# Substitutions in a minibinder against an N-acetyltransferase domain-containing protein

The target is an N-acetyltransferase domain-containing protein.

Target sequence: MHSNTVNPTTRLLTLRAATGADLPGVLALLAETADWLNGRGVRQWPAGGFPAERIAPLIEEGTMYLLDGEEGPAATLALDGQADPEFWAAGDDPGSALYVHKLSVARAHSGRGLGEALLDWAGLRVLAMGRKWLRLDCSKDNTRLQDYYRDQRFAHLRTVDLPHRASGALFQRAGGLRGRALGTAMPFVDWRGSSVRQHV

Starting minibinder: MKFKSEEDLVDYFKTLYEEFYELVKEYENSKDKKEKAELKDEVLKKNKKVISLVVDHPSLVQLYDEFVEYYQNQ

Predicted structure:
């Protein structure tokens, strides 16, 4: 018997900016991921995910991206130029980077390299915007996730230990650097909307 | 792959991207499940060539971004 993962289909996965109609599916995916993490004892995201008022603005700004799946998004990633001031100081040159948030891959699509490919896509965005770094912050206590980012060739810069934040392990990678060897196909095509929605 | 000039590199990229876009259109228009699955694989193979070219020649990154935007508004 084969794995319980989703069987291959004819559907071409496409990357695009989320729209207002996508909000329920995006919220559901983030909730699935949060519940999966909490079920493993990983405190990273609030139980049940994020409320609509936290996510809808990202969609309205055009900074929430998704991979179109047959029954909702296969993955999400938010990407913008907004550096969290509790983590990134003036000495970090926060304007030199794009920041990854809310990276999530549906459990049914796990093991297909979608997260790695989205990070590589985000790196191309950094270069296209004339910036230097792809940056993120993740849970201070999630050593598996931190090791994942190291395996994707992110450098750990430092950990900012704030009592009110679960996050604080800071990572960056040069925009042109990829976590996968050249020749590994992106398992999706970039089908963003108009460039008006891509201004960051 | 080596190119004699930036102009030759850009011309090659434009041809490669157009071929990729035509495959996407064929995929979208296909009604046969077997044909559509084969077209999907061809689209991804061509996309890999496009992405590899841009990675190998970062001077193309802005042009690539412009082409993604342009062809989606056709």
């Amino acid at each position: 018997m084969h794995s319980n993962t989703v069987n291959p289909t004819t559907r071409l996965l496409t990357l695009r900016a989320a729209t207002g109609a996508d909000l329920p599916g995006v919220l559901a995916l983030l909730a699935e991921t949060a519940d999966w993490l909490n079920g493993r004892g990983v405190r990273q995201w609030p139980a049940g995910g994020f409320p609509a008022e936290r996510i809808a603005p990202l969609i309205e700004e055009g900074t929430m991206y998704l991979l179109d799946g047959e029954e909702g998004p296969a993955a999400t990633l938010a990407l913008d130029g907004q550096a969290d001031p509790e983590f990134w100081a003036a000495g970090d040159d926060p304007g030199s980077a794009l920041y990854v948030h809310k990276l999530s891959v549906a459990r049914a699509h796990s093991g297909r390299g979608l997260g790695e490919a989205l990070l590589d896509w985000a790196g191309l965005r950094v270069l296209a915007m004339g910036r230097k770094w792809l940056r993120l912050d993740c849970s201070k206590d999630n050593t598996r996730l931190q090791d994942y980012y190291r395996d994707q060739r992110f450098a750990h810069l430092r950990t900012v230990d704030l009592p009110h934040r679960a996050s604080g392990a800071l990572f960056q990678r040069a925009g042109g650097l990829r976590g996968r060897a050249l020749g590994t196909a992106m398992p999706f095509v970039d089908w963003r909307g108009s460039s008006v929605r891509q201004h960051v | 792959m080596k190119f004699k000039s930036e102009e030759d590199l850009v011309d090659y990229f434009k041809t490669l991207y157009e071929e990729f876009y035509e495959l996407v259109k064929e995929y979208e228009n296909s009604k046969d499940k077997k044909e559509k699955a084969e077209l999907k694989d061809e689209v991804l193979k061509k996309n890999k060539k496009v992405i590899s070219l841009v990675v190998d020649h970062p001077s193309l990154v802005q042009l690539y971004d412009e082409f993604v935007e342009y062809y989606q508004n056709q």

All structures and binding effects here are predictions rather than measurements, and may be mistaken.

## K2E/D65M

The binder's Lys2 lies in a loop with no lasting target contact, while Asp65, on helix 3, forms salt bridges with the target's Arg125 and Arg192. The predicted effect of K2E/D65M is negative, so the starting design remains the incumbent, the best design so far and the parent of the next variant. Glu2 stays uninvolved, and Met65 lies against target Leu124, Arg125 and Ala128. Nonpolar packing is probably a poor exchange for charge pairing here.

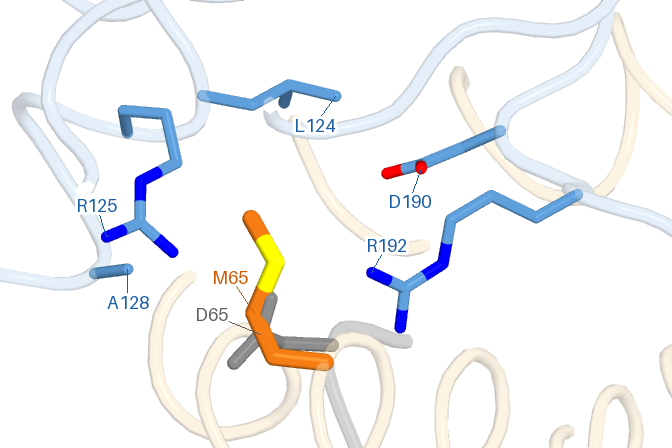
D65M, with the old side chain in gray, the new one in orange, and target residues including Arg125 and Arg192 in blue. The close-ups each come from a single predicted structure, whose polar contacts are dashed; the text counts only contacts that most of the models share.

## Y64W/D65A

This variant replaces the salt-bridging Asp65 and its neighbor Tyr64, which only grazes the target's Asp190. It is inferior to the incumbent by the score. Trp64 reaches target Leu124, but Ala65 hardly meets Arg125 or Ala128. Leaving the target's arginines without this carboxylate is again a likely cost.

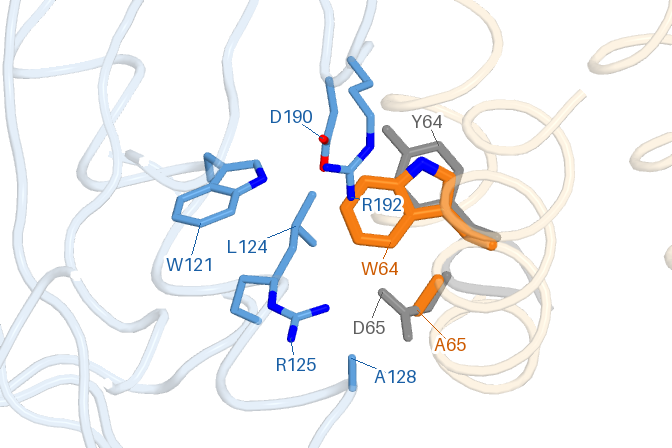
Y64W/D65A beside target Leu124, Arg125, Asp190 and Arg192.

## V24Y/Q72D

The binder's Val24, on helix 1, and Gln72, on helix 3, both touch the target's Trp191, and Gln72 also hydrogen-bonds to the target backbone at Asp190, Arg192 and Gly193. Together the substitutions have a negative predicted effect. Tyr24 adds a hydrogen bond to Trp191 and contact with target Leu12, while Asp72 trades the backbone bonds for a salt bridge with Arg192. Binder Asn47 and Val68 lose packing against the same loop, suggesting a poorer overall fit.

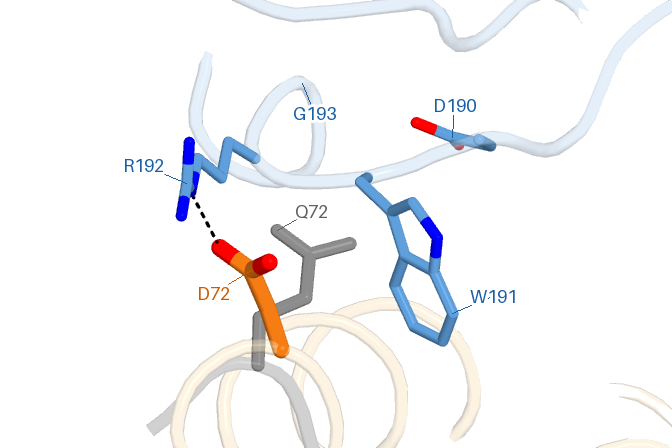
Q72D with the target loop from Asp190 to Gly193.

## V55M/Y64I

Val55, on the binder's helix 2, rests against target Arg178, and Tyr64 sits at the margin of target Asp190. By the score, V55M/Y64I is far inferior. No reliable bound arrangement emerges, so contacts cannot explain the result or separate the substitutions.

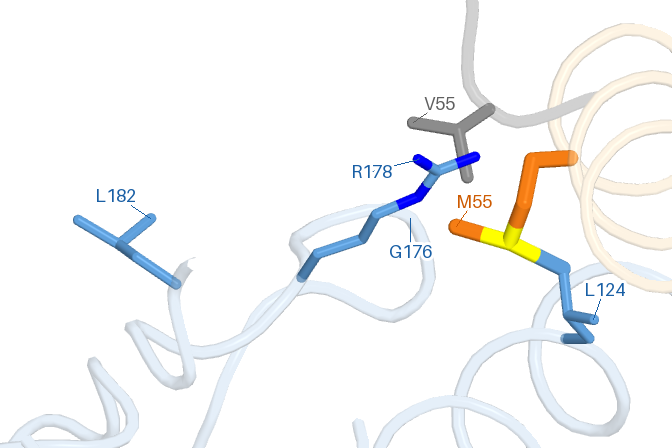
V55M with target Leu124, Gly176, Arg178 and Leu182.

## Y21H/K40A

In the incumbent, Tyr21 of helix 1 leans on the target's Trp191. Lys40 of helix 2 hydrogen-bonds to the backbone of target Thr9 and lies along Thr10 and Leu12. The predicted effect of replacing both is strongly negative. His21 makes no persistent contact, Ala40 keeps only Leu12, and binder Tyr27 loses its hydrogen bond to Thr10. The shorter side chains appear to loosen the hold on two target loops at once.

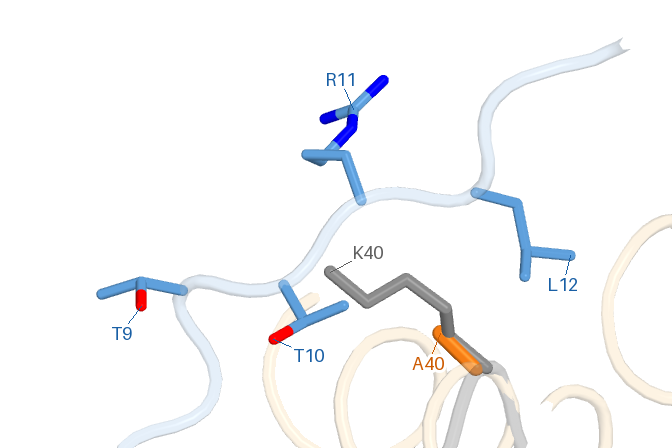
K40A alongside target residues Thr9 to Leu12.

## N47S/D65F

The binder's Asn47, on helix 2, hydrogen-bonds to the backbone of target Phe188 and touches Val189. It is changed along with the arginine-pairing Asp65, and the variant proves far inferior by the score. The binder docks differently, with Ser47 disengaged and Phe65 against target Asp120, Leu124 and Arg178. The lost polar interactions may be what holds the original orientation.

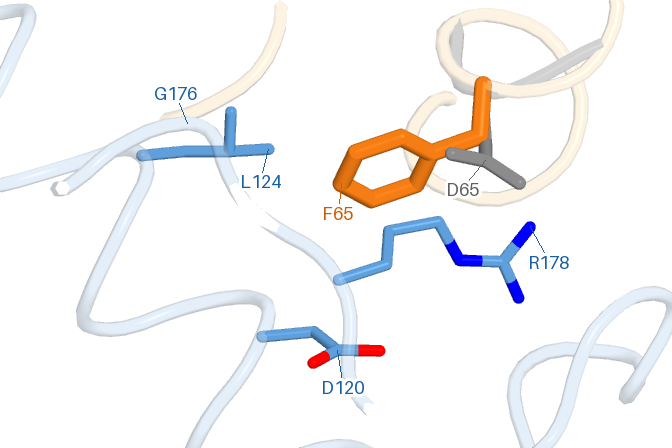
D65F near target Asp120, Leu124 and Arg178, with the old binder superimposed on the new pose.

## V55T/Y64Q

Here threonine replaces the binder valine that contacts target Arg178, and glutamine replaces the tyrosine that brushes target Asp190. A large negative effect is predicted. Both new residues make only glancing contact, and the binder's Leu44 and Val68 come away from target Phe188 and Asp190, respectively. These wider losses suggest that the helices sit less well on the target.

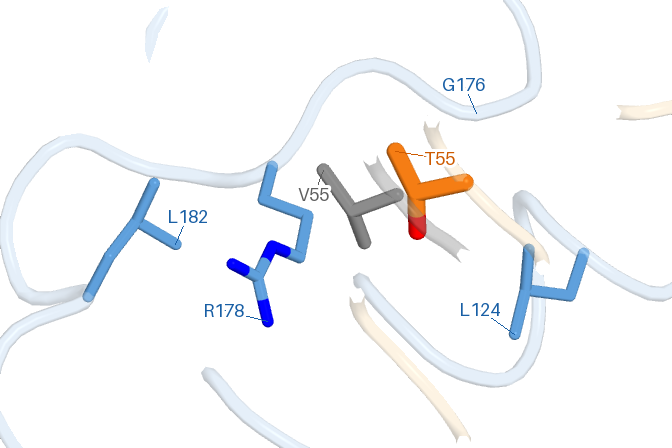
V55T amid target Leu124, Gly176 and Arg178.

## L44I/D65S

Leu44, on the binder's helix 2, nestles among target Leu12, Pro187 and Phe188, while Asp65 pairs with target Arg125 and Arg192. Their joint substitution is greatly inferior by the score. The modelled complex is too uncertain to interpret, although a β-branched residue in the helix and the missing negative charge could each contribute.

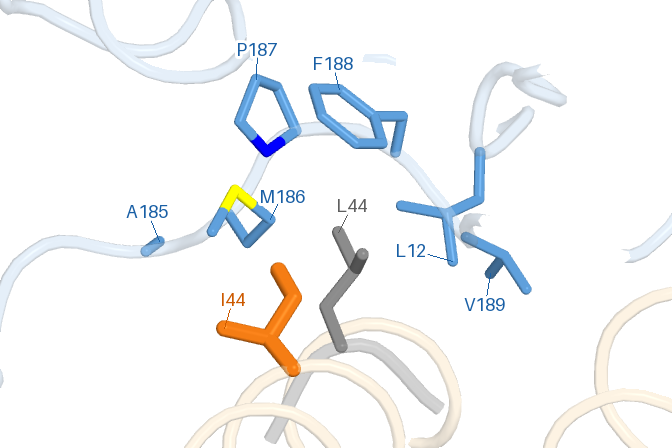
L44I with target Leu12, Pro187 and Phe188.

## F20Y/L44G

This variant adds a hydroxyl to Phe20, which meets target Val189 from helix 1, and removes the Leu44 side chain from target Leu12, Pro187 and Phe188. The predicted effect is negative. Tyr20 retains Val189, and Gly44 forms a main-chain hydrogen bond with target Met186. That bond probably cannot replace leucine's nonpolar surface, and glycine also tends to destabilize helices.

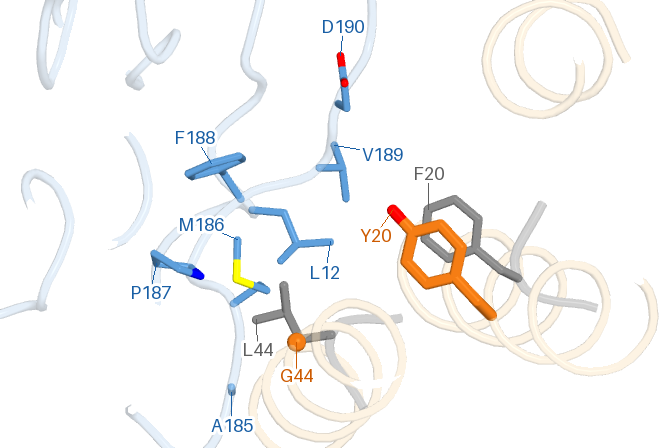
F20Y/L44G near target Leu12, Met186 and Val189.

## L44S/E69T

Serine now takes Leu44's place in the same hydrophobic cluster, and threonine replaces Glu69, a helix 3 residue that skims the target's Ser194. The pair is inferior to the incumbent by the score. Thr69 hydrogen-bonds to Ser194, but Ser44 scarcely reaches target Met186. As with glycine, the lost packing seems to outweigh a new hydrogen bond.

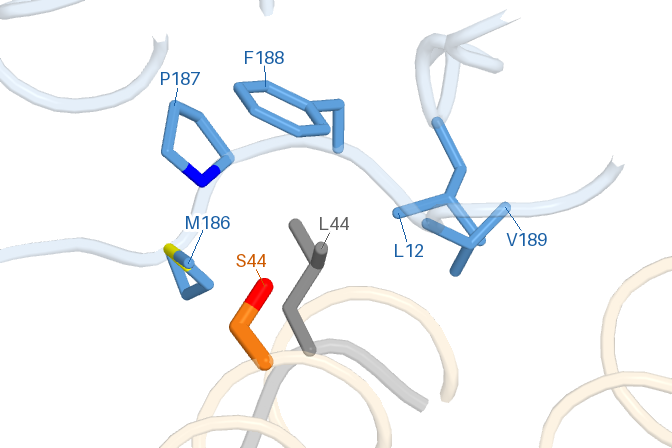
L44S opposite target Leu12 and Met186 to Val189.

## Y21F/Y64M

Two binder tyrosines change: Tyr21, against target Trp191, and Tyr64, in marginal contact with target Asp190. The predicted effect is strongly negative. Phe21 still touches Trp191, and Met64 has no stable partner. These modest differences do not explain so large an effect; either tyrosine might help support the binder's own structure.

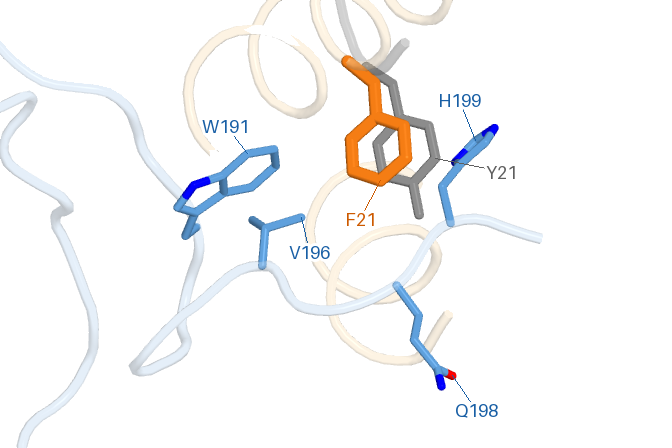
Y21F with target Trp191, Val196, Gln198 and His199.

## K40D/D65F

K40D reverses the charge of the binder residue spanning target Thr9, Thr10 and Leu12, and D65F replaces the partner of target Arg125 and Arg192. By the score, the result is far inferior. Asp40 is disengaged, and the binder adopts another orientation, with Phe65 on target Leu124 and Arg178. A shift also accompanies N47S/D65F, which implicates the shared phenylalanine without isolating it.

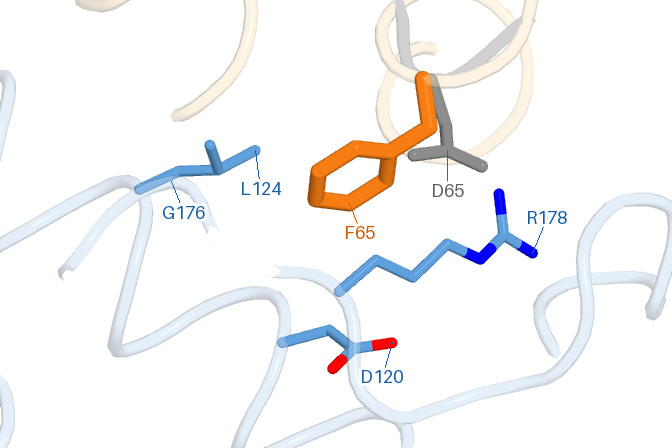
D65F beside target Leu124 and Arg178, with the old binder overlaid on the new pose.

## S52F/Y64L

The binder's Ser52, on helix 2, has no regular target contact, and Tyr64 has only its slight one with target Asp190. Substituting both has a large negative predicted effect. The binder cannot be placed with confidence, which leaves the cause open.

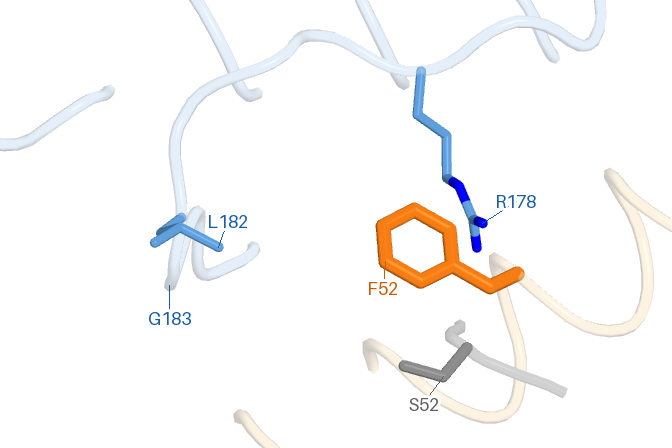
S52F with target Arg178, Leu182 and Gly183.

## V43A/Y64R

This variant trims Val43, which touches target Leu12 from helix 2, and puts arginine in place of Tyr64, near target Asp190. It is far inferior by the score. Again there is no dependable model of the complex. Reduced packing and a positive charge near the target's arginines are both possible causes.

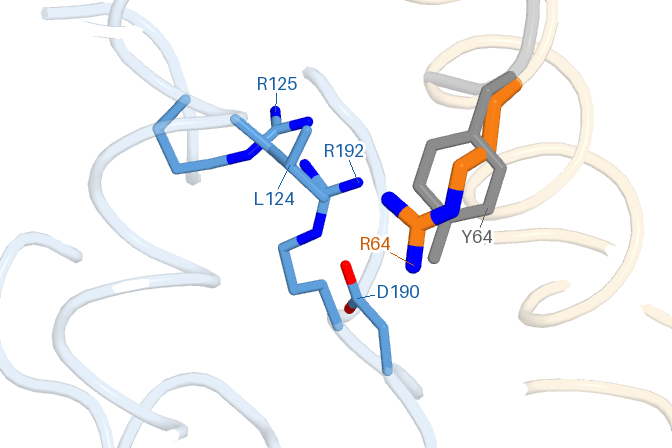
Y64R near target Arg125, Asp190 and Arg192, with the variant superimposed on the earlier design's pose.

## N47Q/V68H

Binder Asn47, which engages target Phe188 and Val189, grows by one methylene, while Val68, which meets target Asp190 from helix 3, becomes histidine. The predicted effect is sharply negative. Yet Gln47 keeps the old contacts, and both new residues hydrogen-bond to Asp190. The contacts offer no clear explanation, though burying larger polar groups may cost more than their bonds return.

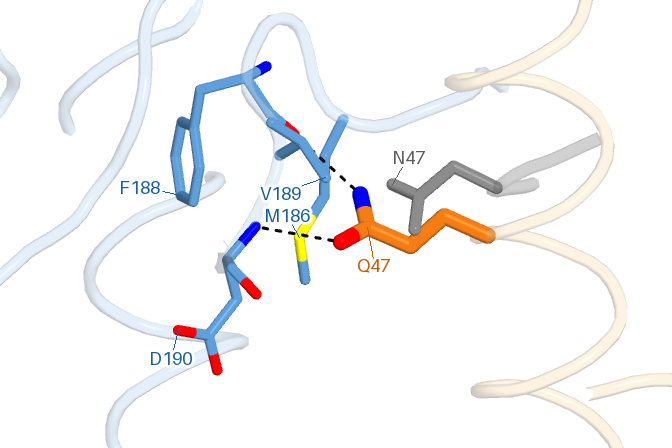
N47Q alongside target Phe188, Val189 and Asp190.

## K48I/V68R

Lys48, on the binder's helix 2, touches target Gly183 and Ala185 and hydrogen-bonds to the glycine's backbone; Val68 lies against target Asp190. The substituted design is inferior by the score. Ile48 retains only Ala185. Arg68 forms a salt bridge with Asp190 but also approaches target Arg125, so repulsion and the lost backbone bond plausibly outweigh the gain.

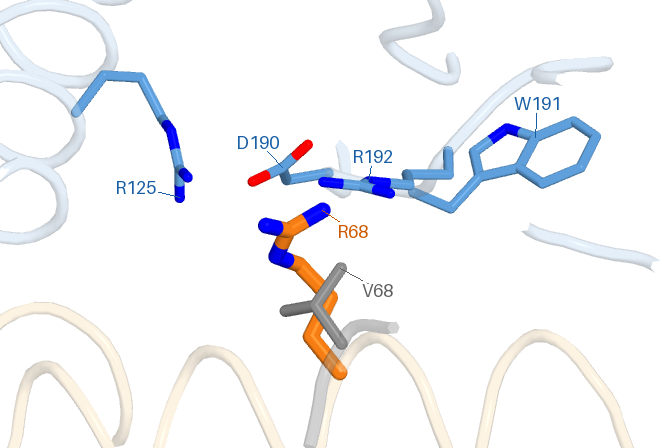
V68R among target Arg125, Asp190 and Arg192.

## V24I/Q72S

The binder's Val24, against target Trp191, gains a carbon. Gln72, which touches that tryptophan and bonds to the target backbone at Asp190, Arg192 and Gly193, is shortened to serine. The predicted effect is strongly positive, and this variant becomes the incumbent.

Both new residues contact Trp191. Ser72 keeps the Gly193 hydrogen bond, and its main chain now bonds to that of target Ser194. Compared with V24Y/Q72D, a modest aliphatic enlargement may fit the tryptophan better, and a small neutral residue may let the loop approach helix 3. Neither substitution can be credited alone.

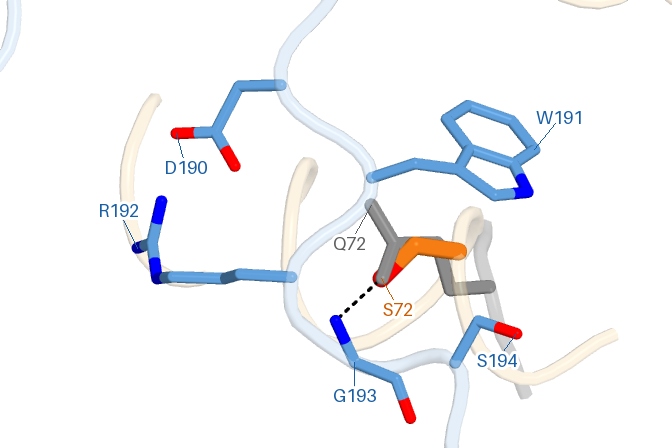
Q72S with target Trp191, Gly193 and Ser194.

## E28M/Q62K

In the incumbent carrying V24I/Q72S, Glu28 of helix 1 only just reaches target Gln198, while Gln62 of helix 3 touches target Ala128 and hydrogen-bonds to its backbone. The variant is superior by the score, and both substitutions are kept. Met28 packs against Gln198, which also gains a hydrogen bond from binder Tyr27. Lys62 stays on Ala128 without the backbone bond. Closer engagement of Gln198 is a plausible reason, although the two contributions are not separated.

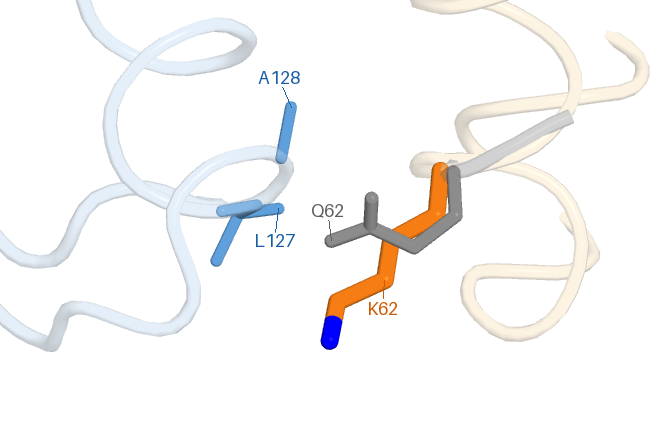
Q62K beside target Leu127 and Ala128.

## V24I/E28M/Q62K/Q72S

The best design overall carries these four substitutions. It is far superior to the starting design by the score, and its interface is predicted with confidence.

Final sequence: MKFKSEEDLVDYFKTLYEEFYELIKEYMNSKDKKEKAELKDEVLKKNKKVISLVVDHPSLVKLYDEFVEYYSNQ

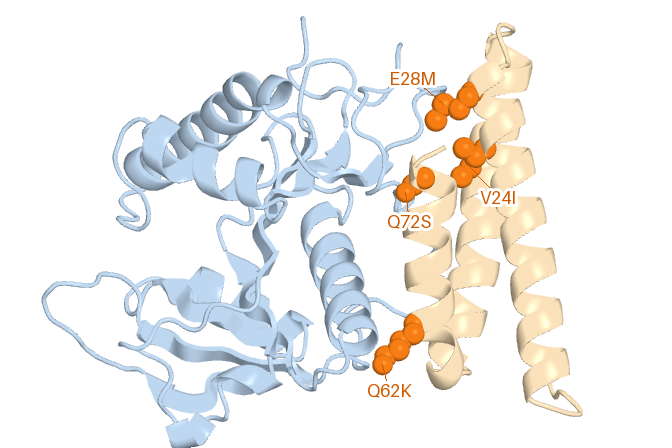
The final complex, with the target in pale blue, the binder in pale orange and the V24I/E28M/Q62K/Q72S side chains as orange spheres.

Because substitutions come in pairs, preferences at single positions are inferences. The predictions favor nonpolar packing against the target's loops: binder Phe20 on Val189, Tyr21 and an aliphatic Ile24 on Trp191, Val43 on Leu12, Leu44 on Leu12 and Phe188, and Met28 on Gln198. Around this packing they favor polar side chains of suitable length to bond with the target backbone, namely Tyr27, Lys40, Asn47, Lys48 and a small, neutral Ser72.

On helix 3, the favored design keeps Asp65 opposite the target's Arg125 and Arg192, with binder Glu69 also pairing with Arg192. It retains compact valines at binder positions 55 and 68, as well as Tyr64, which makes little contact although every variant replacing it is inferior by the score.

The predictions disfavor neutralizing binder position 65, shrinking position 44, shortening position 40, changing the length of position 47, and bringing positive charge close to target Arg125. They generally favor preserving the existing packing and charge pairing over adding a hydrogen bond or salt bridge at their expense.